# Nanobody substitutions against a Parcubacteria DUF4258 protein

An arginine on a target loop stood out at this site, meeting four side chains of the starting nanobody. Nearby lay more arginines, helical histidines and hydrophobic patches. The target was a DUF4258 domain-containing protein from the Parcubacteria group, possibly just one domain of it. All structures and binding changes here came from computation, not experiment.

Target: MTIVFTKHARAKFAVLRRHGIRVTEEMVIRAVERPEAVDHARAPLRIAQTTLDAAHVLRVIYRTAGRRRIIITFYPGRITQYGNRTTA

Starting nanobody: QVQLQESGGGLVQAGGSLRLSCAASGSIGSLGLDGWYRQAPGKQREFVAISDGGEKDYAGSVKGRFTISRDNAKNTVYLQMNSLEPEDTAVYYCNVIVGYDEYWGQGTQVTVSA

Predicted starting complex, target first:
Amino acid sequence: MTIVFTKHARAKFAVLRRHGIRVTEEMVIRAVERPEAVDHARAPLRIAQTTLDAAHVLRVIYRTAGRRRIIITFYPGRITQYGNRTTA
Amino acid sequence: QVQLQESGGGLVQAGGSLRLSCAASGSIGSLGLDGWYRQAPGKQREFVAISDGGEKDYAGSVKGRFTISRDNAKNTVYLQMNSLEPEDTAVYYCNVIVGYDEYWGQGTQVTVSA
């Protein structure tokens, strides 16, 4: 499986950083490859989730196209909203 | 706290158009992620459209017919639906992520008659 970023997804790192939210490309790739949870409720899109810090998770929206996982966007979320999901 | 109110649903003949609106009670900001999802009776909710301000993505079944957009001055997200088909019949839900918080509307019914 190859992970591919859209041009806009790559630009989102700087947008989040300007708002004090540090997300690196490595964190996004790791979230998709080794997620703590996957939300499937928005099929065929998948949302991979990993812990970001003590109060927040990283959520990565992607789709699968053949052997590729295409990162559409990513955003932080509150553990109080998402942190108890074991499956989606 | 942001509340989302959907409108613009209804009954339309195949080939017709509708525009759904999703008005937010407060600012939906520059970090927003907008989405539209739909659920037909007896089916799982499915993805229709998302946008994060520049990049838009659509379900294959609606691509070319539906357009997601936003008016920041009105704090409103839209779904323009053209060339409607009976298979588009569903309850349509607006979804907005603002900062760290995710919000959902209550849904609006779209019914497309043959």

Numbering is sequential along each chain, not an antibody scheme. Each round modified the working design, the best so far, and was compared with it. Substitutions are always in the binder, and their contact partners belong to the target.

## Round 1: Y100H/E102L

In CDR3, Y100 lay against the target's I21, H56, P76 and R78, while E102 salt-bridged R42 and hydrogen-bonded to Q81 and Y82. Predicted affinity was far lower, and the pair was dropped. No reliable pose emerged, though leucine could not have kept the salt bridge.

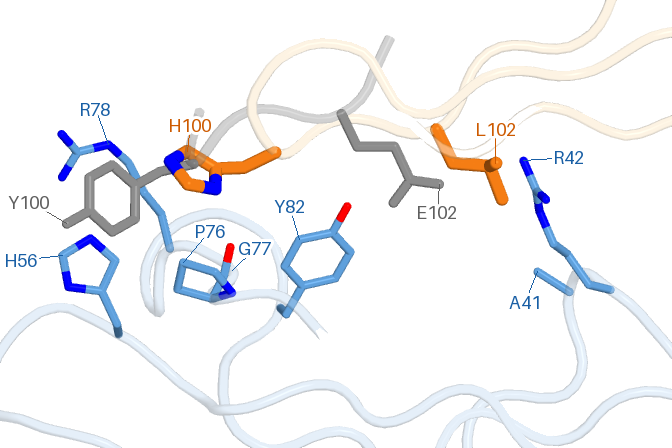
Y100H/E102L near R42, H56, R78 and Y82, with old side chains gray, new ones orange and target residues blue. Throughout, dashed lines are the polar contacts of just the one model drawn; some don't hold up in repeat predictions, and the text doesn't count them.

## Round 2: I50V/Y100W

I50 in CDR2 touched the target's I72, and Y100 occupied the patch around P76. Shrinking one and enlarging the other was predicted to diminish binding. The pose was too uncertain to show why.

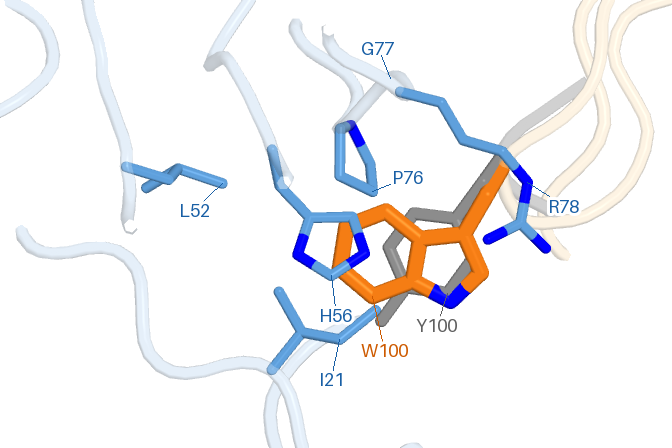
Y100W beside the target's I21, H56, P76 and R78.

## Round 3: L33R/E55D

L33 in CDR1 rested on the target's T73 and Y75, and E55 in CDR2 on H8. Predicted affinity fell sharply. The model gave no dependable arrangement, but another arginine may have suited this positively charged surface poorly.

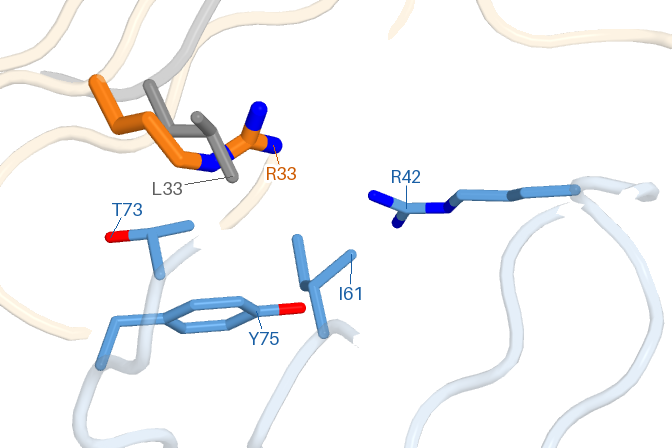
L33R near the target's R42, I61, T73 and Y75.

## Round 4: I50S/D57Q

Both original CDR2 residues contacted the target's I72, and D57 also paired with R63. The variant had lower predicted affinity. Its placement was unresolved, although losing a hydrophobic group and a complementary charge was a plausible cost.

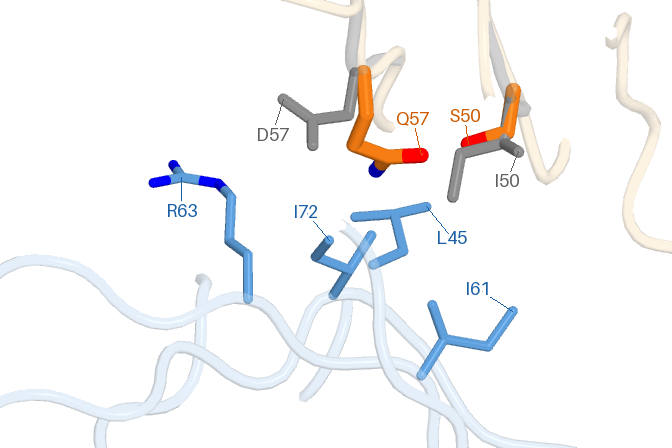
I50S/D57Q laid onto the earlier pose, near the target's L45, I61, R63 and I72.

## Round 5: L31A/D101I

L31 in CDR1 leaned on the target's helical L16 and H19, and D101 in CDR3 salt-bridged R78. These substitutions were predicted to diminish binding. Without a trustworthy pose, the shorter side chain and missing charge remained equally suspect.

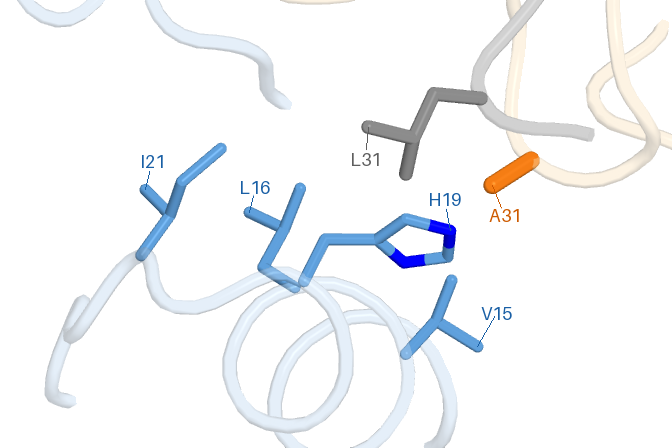
L31A near the target's V15, L16, H19 and I21.

## Round 6: L31Q/I97Q

Glutamines replaced L31, against the target's L16 and H19, and CDR3's I97, against Y75. Predicted affinity was lower. Q97 still met Y75, but Q31 only grazed V15 and R18, suggesting that a polar amide fitted the helical patch less well.

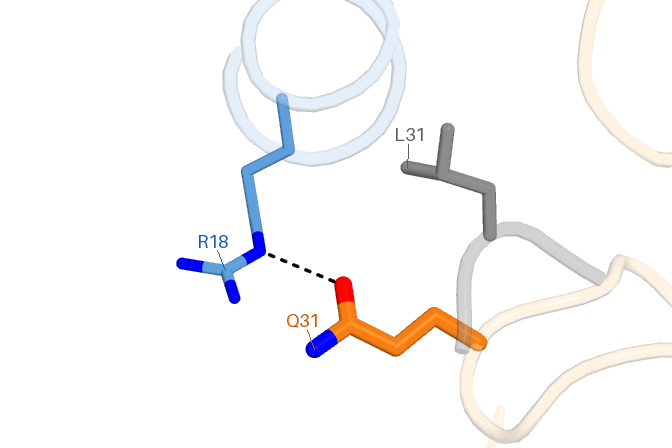
L31Q near the target's R18, with the old binder laid onto the new pose.

## Round 7: Y100G/D101S

This removed Y100's ring from the target's P76 patch and D101's charge from R78. Predicted affinity was essentially unchanged, and the starting sequence remained the working design. G100 formed a backbone-to-backbone hydrogen bond with R78, while S101 brushed R78 and Q81. That bond may have compensated; in this combination, neither original side chain appeared essential.

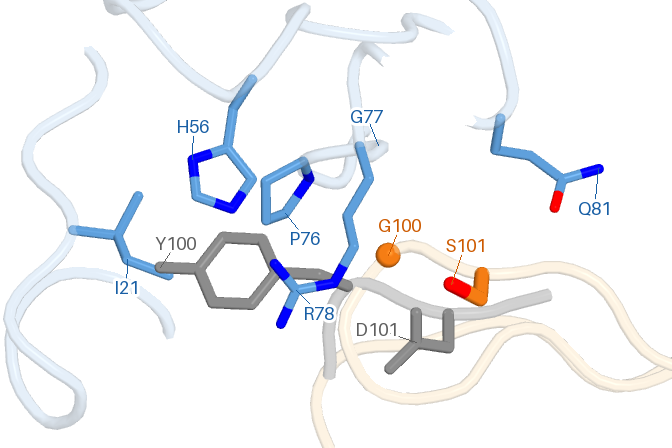
Y100G/D101S near the target's H56, P76, R78 and Q81.

## Round 8: D52Y/D57G

In CDR2, D52 hydrogen-bonded to the target's H8 and T73, and D57 paired with R63. Replacing both lowered predicted affinity. Y52 lay against H8 and I72 without those hydrogen bonds, and G57 had no lasting contact. Ring packing apparently could not repay the lost polar interactions.

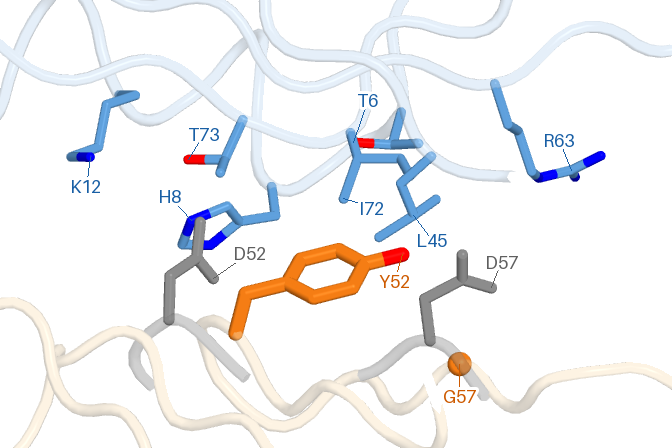
D52Y/D57G near the target's H8, K12, R63, I72 and T73.

## Round 9: L31V/Y100L

L31 contacted the target's L16 and H19, and Y100 spanned I21, H56, P76 and R78. The smaller pair was predicted to diminish binding. V31 reached only V15, L100 lost I21, and framework W104 left R42. Valine may have been too short for the helical patch.

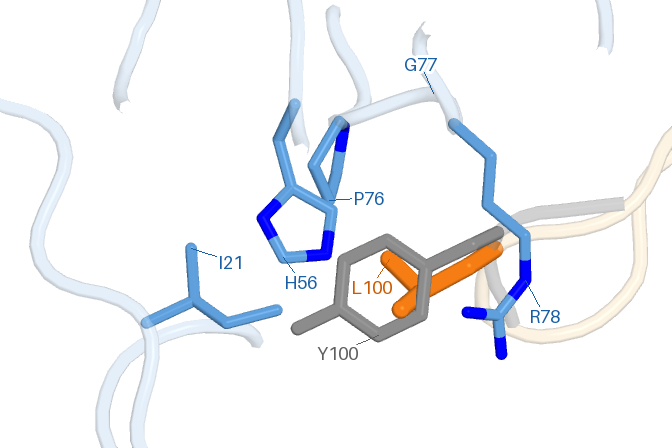
Y100L beside the target's I21, H56, P76 and R78.

## Round 10: I97Y/Y100M

I97 sat on the target's Y75, and Y100 bridged I21 to R78. Predicted affinity declined. Y97 added hydrogen bonds to Y75 and Y82, but M100 missed R78, and the binder's W104 and D57 lost packing on R42 and I72, respectively. Those losses perhaps outweighed the new bonds.

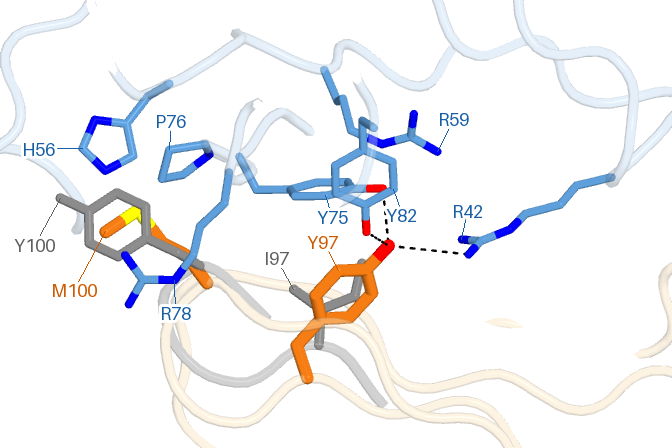
I97Y/Y100M near the target's R42, Y75, P76, R78 and Y82.

## Round 11: S30D/G99D

S30 in CDR1 only skimmed the target's H19, as G99 in CDR3 did P76. The two aspartates were predicted to boost binding and entered the working design. D30 salt-bridged R18 and hydrogen-bonded to H19, while D99 stayed peripheral. The binder's L31 gained contacts as L33 left T73 and Y75. Extra negative charge probably complemented the basic surface, though neither substitution was tested alone.

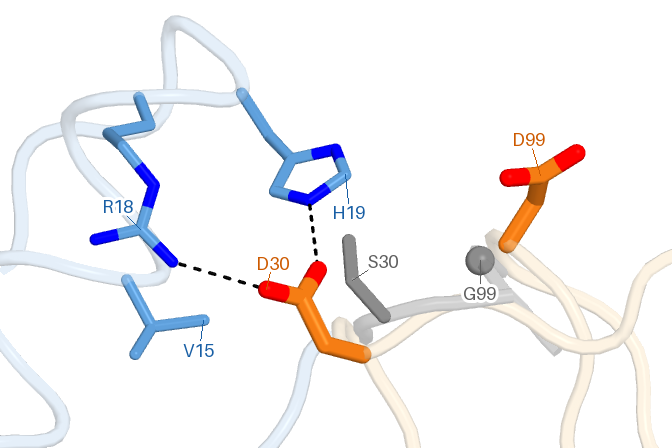
S30D/G99D, with the target's V15, R18 and H19.

## Round 12: L31I/D52F

L31 now touched the target's K12, L16, H19, I21 and P76, while D52 salt-bridged K12 besides bonding to H8 and T73. Predicted affinity was much lower. I31 kept only H19; F52 met H8 and I72 but lost the K12 and T73 interactions. Both leucine's shape and aspartate's charge may have mattered.

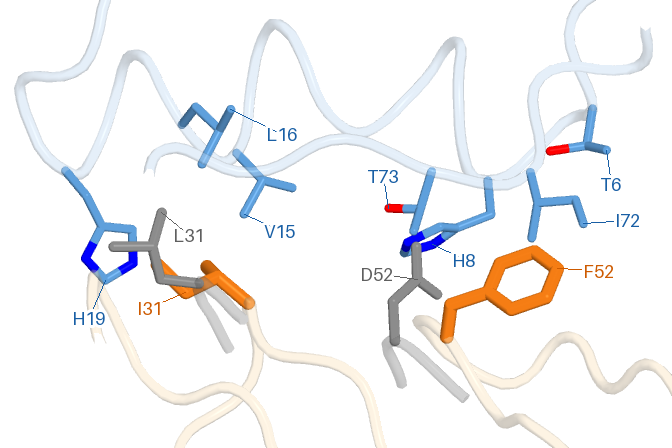
L31I/D52F near the target's H8, L16, H19, I72 and T73.

## Round 13: G32R/L33I

In CDR1, G32 had marginal contact with the target's K12 and Y75, and L33 now rested on I61. Predicted affinity was higher, so both substitutions were carried forward. I33 settled on Y75, and framework F47 regained a backbone hydrogen bond with A43, lost in round 11. R32 found no steady partner, and D30 lost its bonds to R18 and H19. Better seating of the loop was a possible explanation.

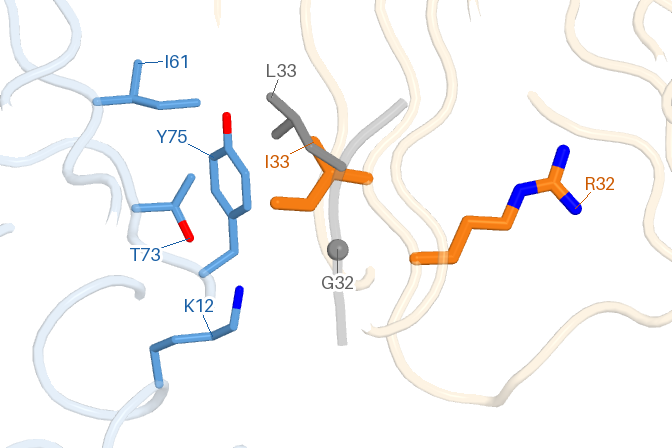
G32R/L33I near the target's K12, I61, T73 and Y75.

## Round 14: E55Y/D57E

E55 lay against the target's H8, and D57 paired with R63. This combination was predicted to boost binding and joined the working design. Y55 stayed on H8, while E57 kept the salt bridge and also reached I72. An aromatic partner for histidine and a longer acid could each have helped.

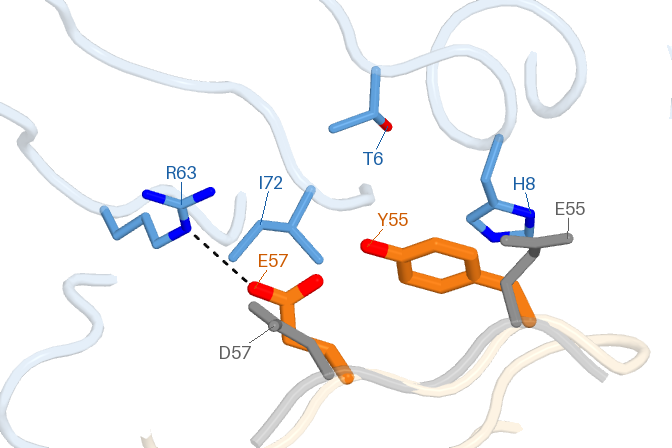
E55Y/D57E near the target's T6, H8, R63 and I72.

## Round 15: D52Y/Y100M

D52 engaged the target's H8, K12 and T73, and Y100 now supplemented its packing with a backbone bond to R78. Predicted affinity dropped steeply. The pose shifted: Y52 lay on T6, H8 and I72, M100 lost H56 and R78, and the binder's L31 and I33 left their patches. Losing D52's polar network may have unseated the binder.

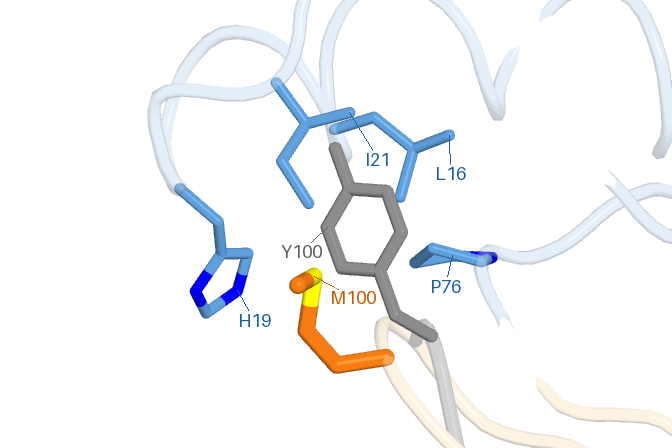
Y100M near the target's L16, H19, I21 and P76, with the old binder laid onto the new pose.

## Round 16: I33L/Y55E

I33 on the target's Y75 and Y55 on H8 reverted to their starting identities. This was predicted to diminish binding greatly. L33 still touched Y75 and added T73, and E55 still touched H8, so the contacts did not explain the drop. At least one of the earlier substitutions evidently mattered here.

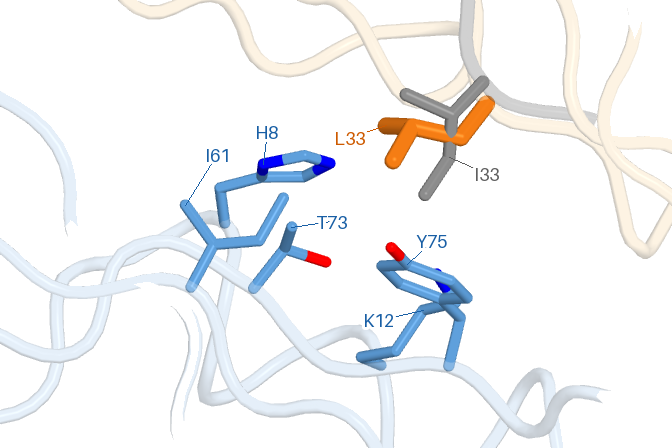
I33L near the target's H8, K12, I61, T73 and Y75.

## Round 17: D101L/E102R

D101 and E102 salt-bridged the target's R78 and R42, respectively. Predicted affinity was far lower. L101 lay against R78 and Q81, and R102 bonded to the backbone of T87 and A88 but brought positive charge beside R42. Since round 7 tolerated losing D101's charge, the reversal at 102 was the likelier cause.

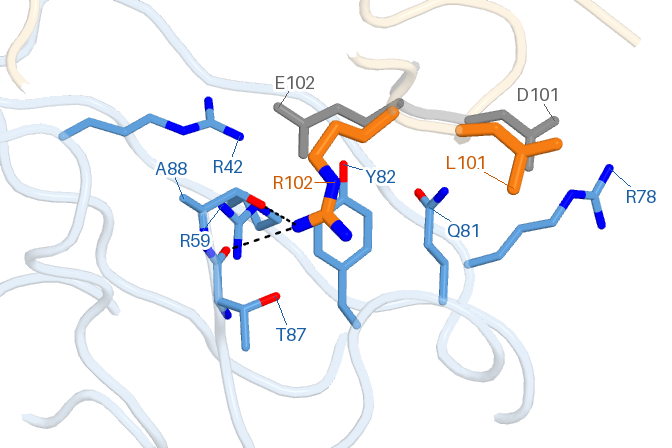
D101L/E102R near the target's R42, R78, Y82, T87 and A88.

## Round 18: I33A/I50Q

I33 contacted the target's Y75, while I50 by now only brushed I72. A large loss of affinity was predicted, and the pair was discarded. A33 had no stable partner, Q50 grazed R42 and I61, and the pose moved, costing the binder's F47 its contacts with A43 and P44. The isoleucines may have helped position the binder.

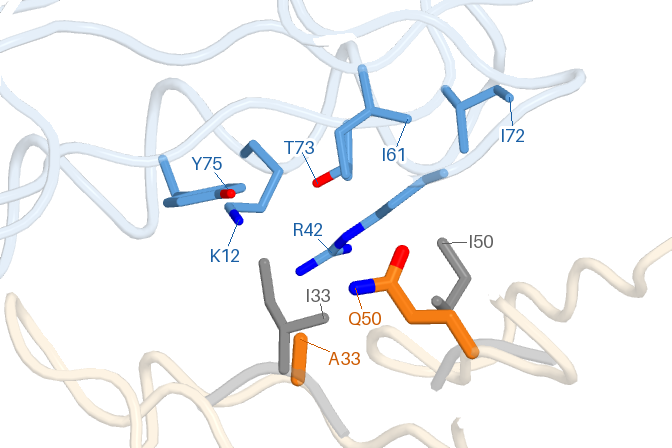
I33A/I50Q near the target's R42, I61, I72 and Y75.

## The resulting design

The round 14 design was best overall, carrying S30D/G32R/L33I/E55Y/D57E/G99D. Its modelled interface was confident, and its predicted affinity was far higher than at the start.

Final nanobody: QVQLQESGGGLVQAGGSLRLSCAASGSIGDLRIDGWYRQAPGKQREFVAISDGGYKEYAGSVKGRFTISRDNAKNTVYLQMNSLEPEDTAVYYCNVIVDYDEYWGQGTQVTVSA

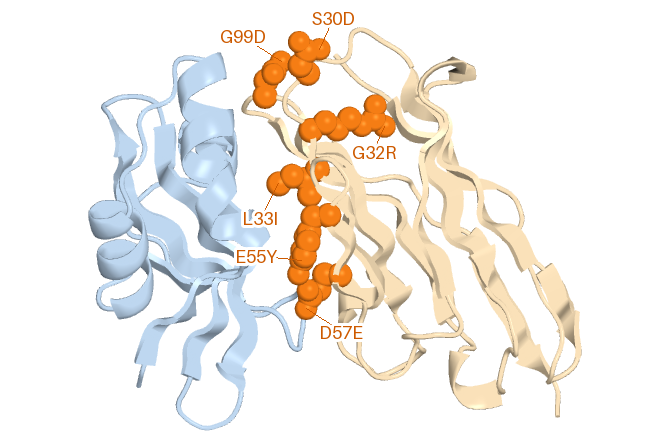
The whole final complex, with the target pale blue, the binder pale orange and side chains differing from the start as orange spheres.

## What this target wants from a binder

Substitutions came in pairs, so individual preferences are inferences. The predictions favor acids facing the target's basic residues: binder E102 at R42, E57 at R63, and D52 at K12, where it also bonds to H8 and T73.

They also favor well-fitted packing: binder L31 on the target's L16 and H19, I33 and I97 on Y75, and Y55 on H8. The framework contributes too, with Y37 and W104 against the target's R42 and F47 along A43 to L45. Binder Y100 and D101 cover the region around the target's R78, although a glycine-serine pair was predicted to do about as well.

The predictions argue against positive charge at binder position 102, aromatics at 52, replacing leucine at 31, and small or polar residues at 33 and 50. Extra hydrogen bonds did not ensure higher predicted affinity when existing contacts were lost.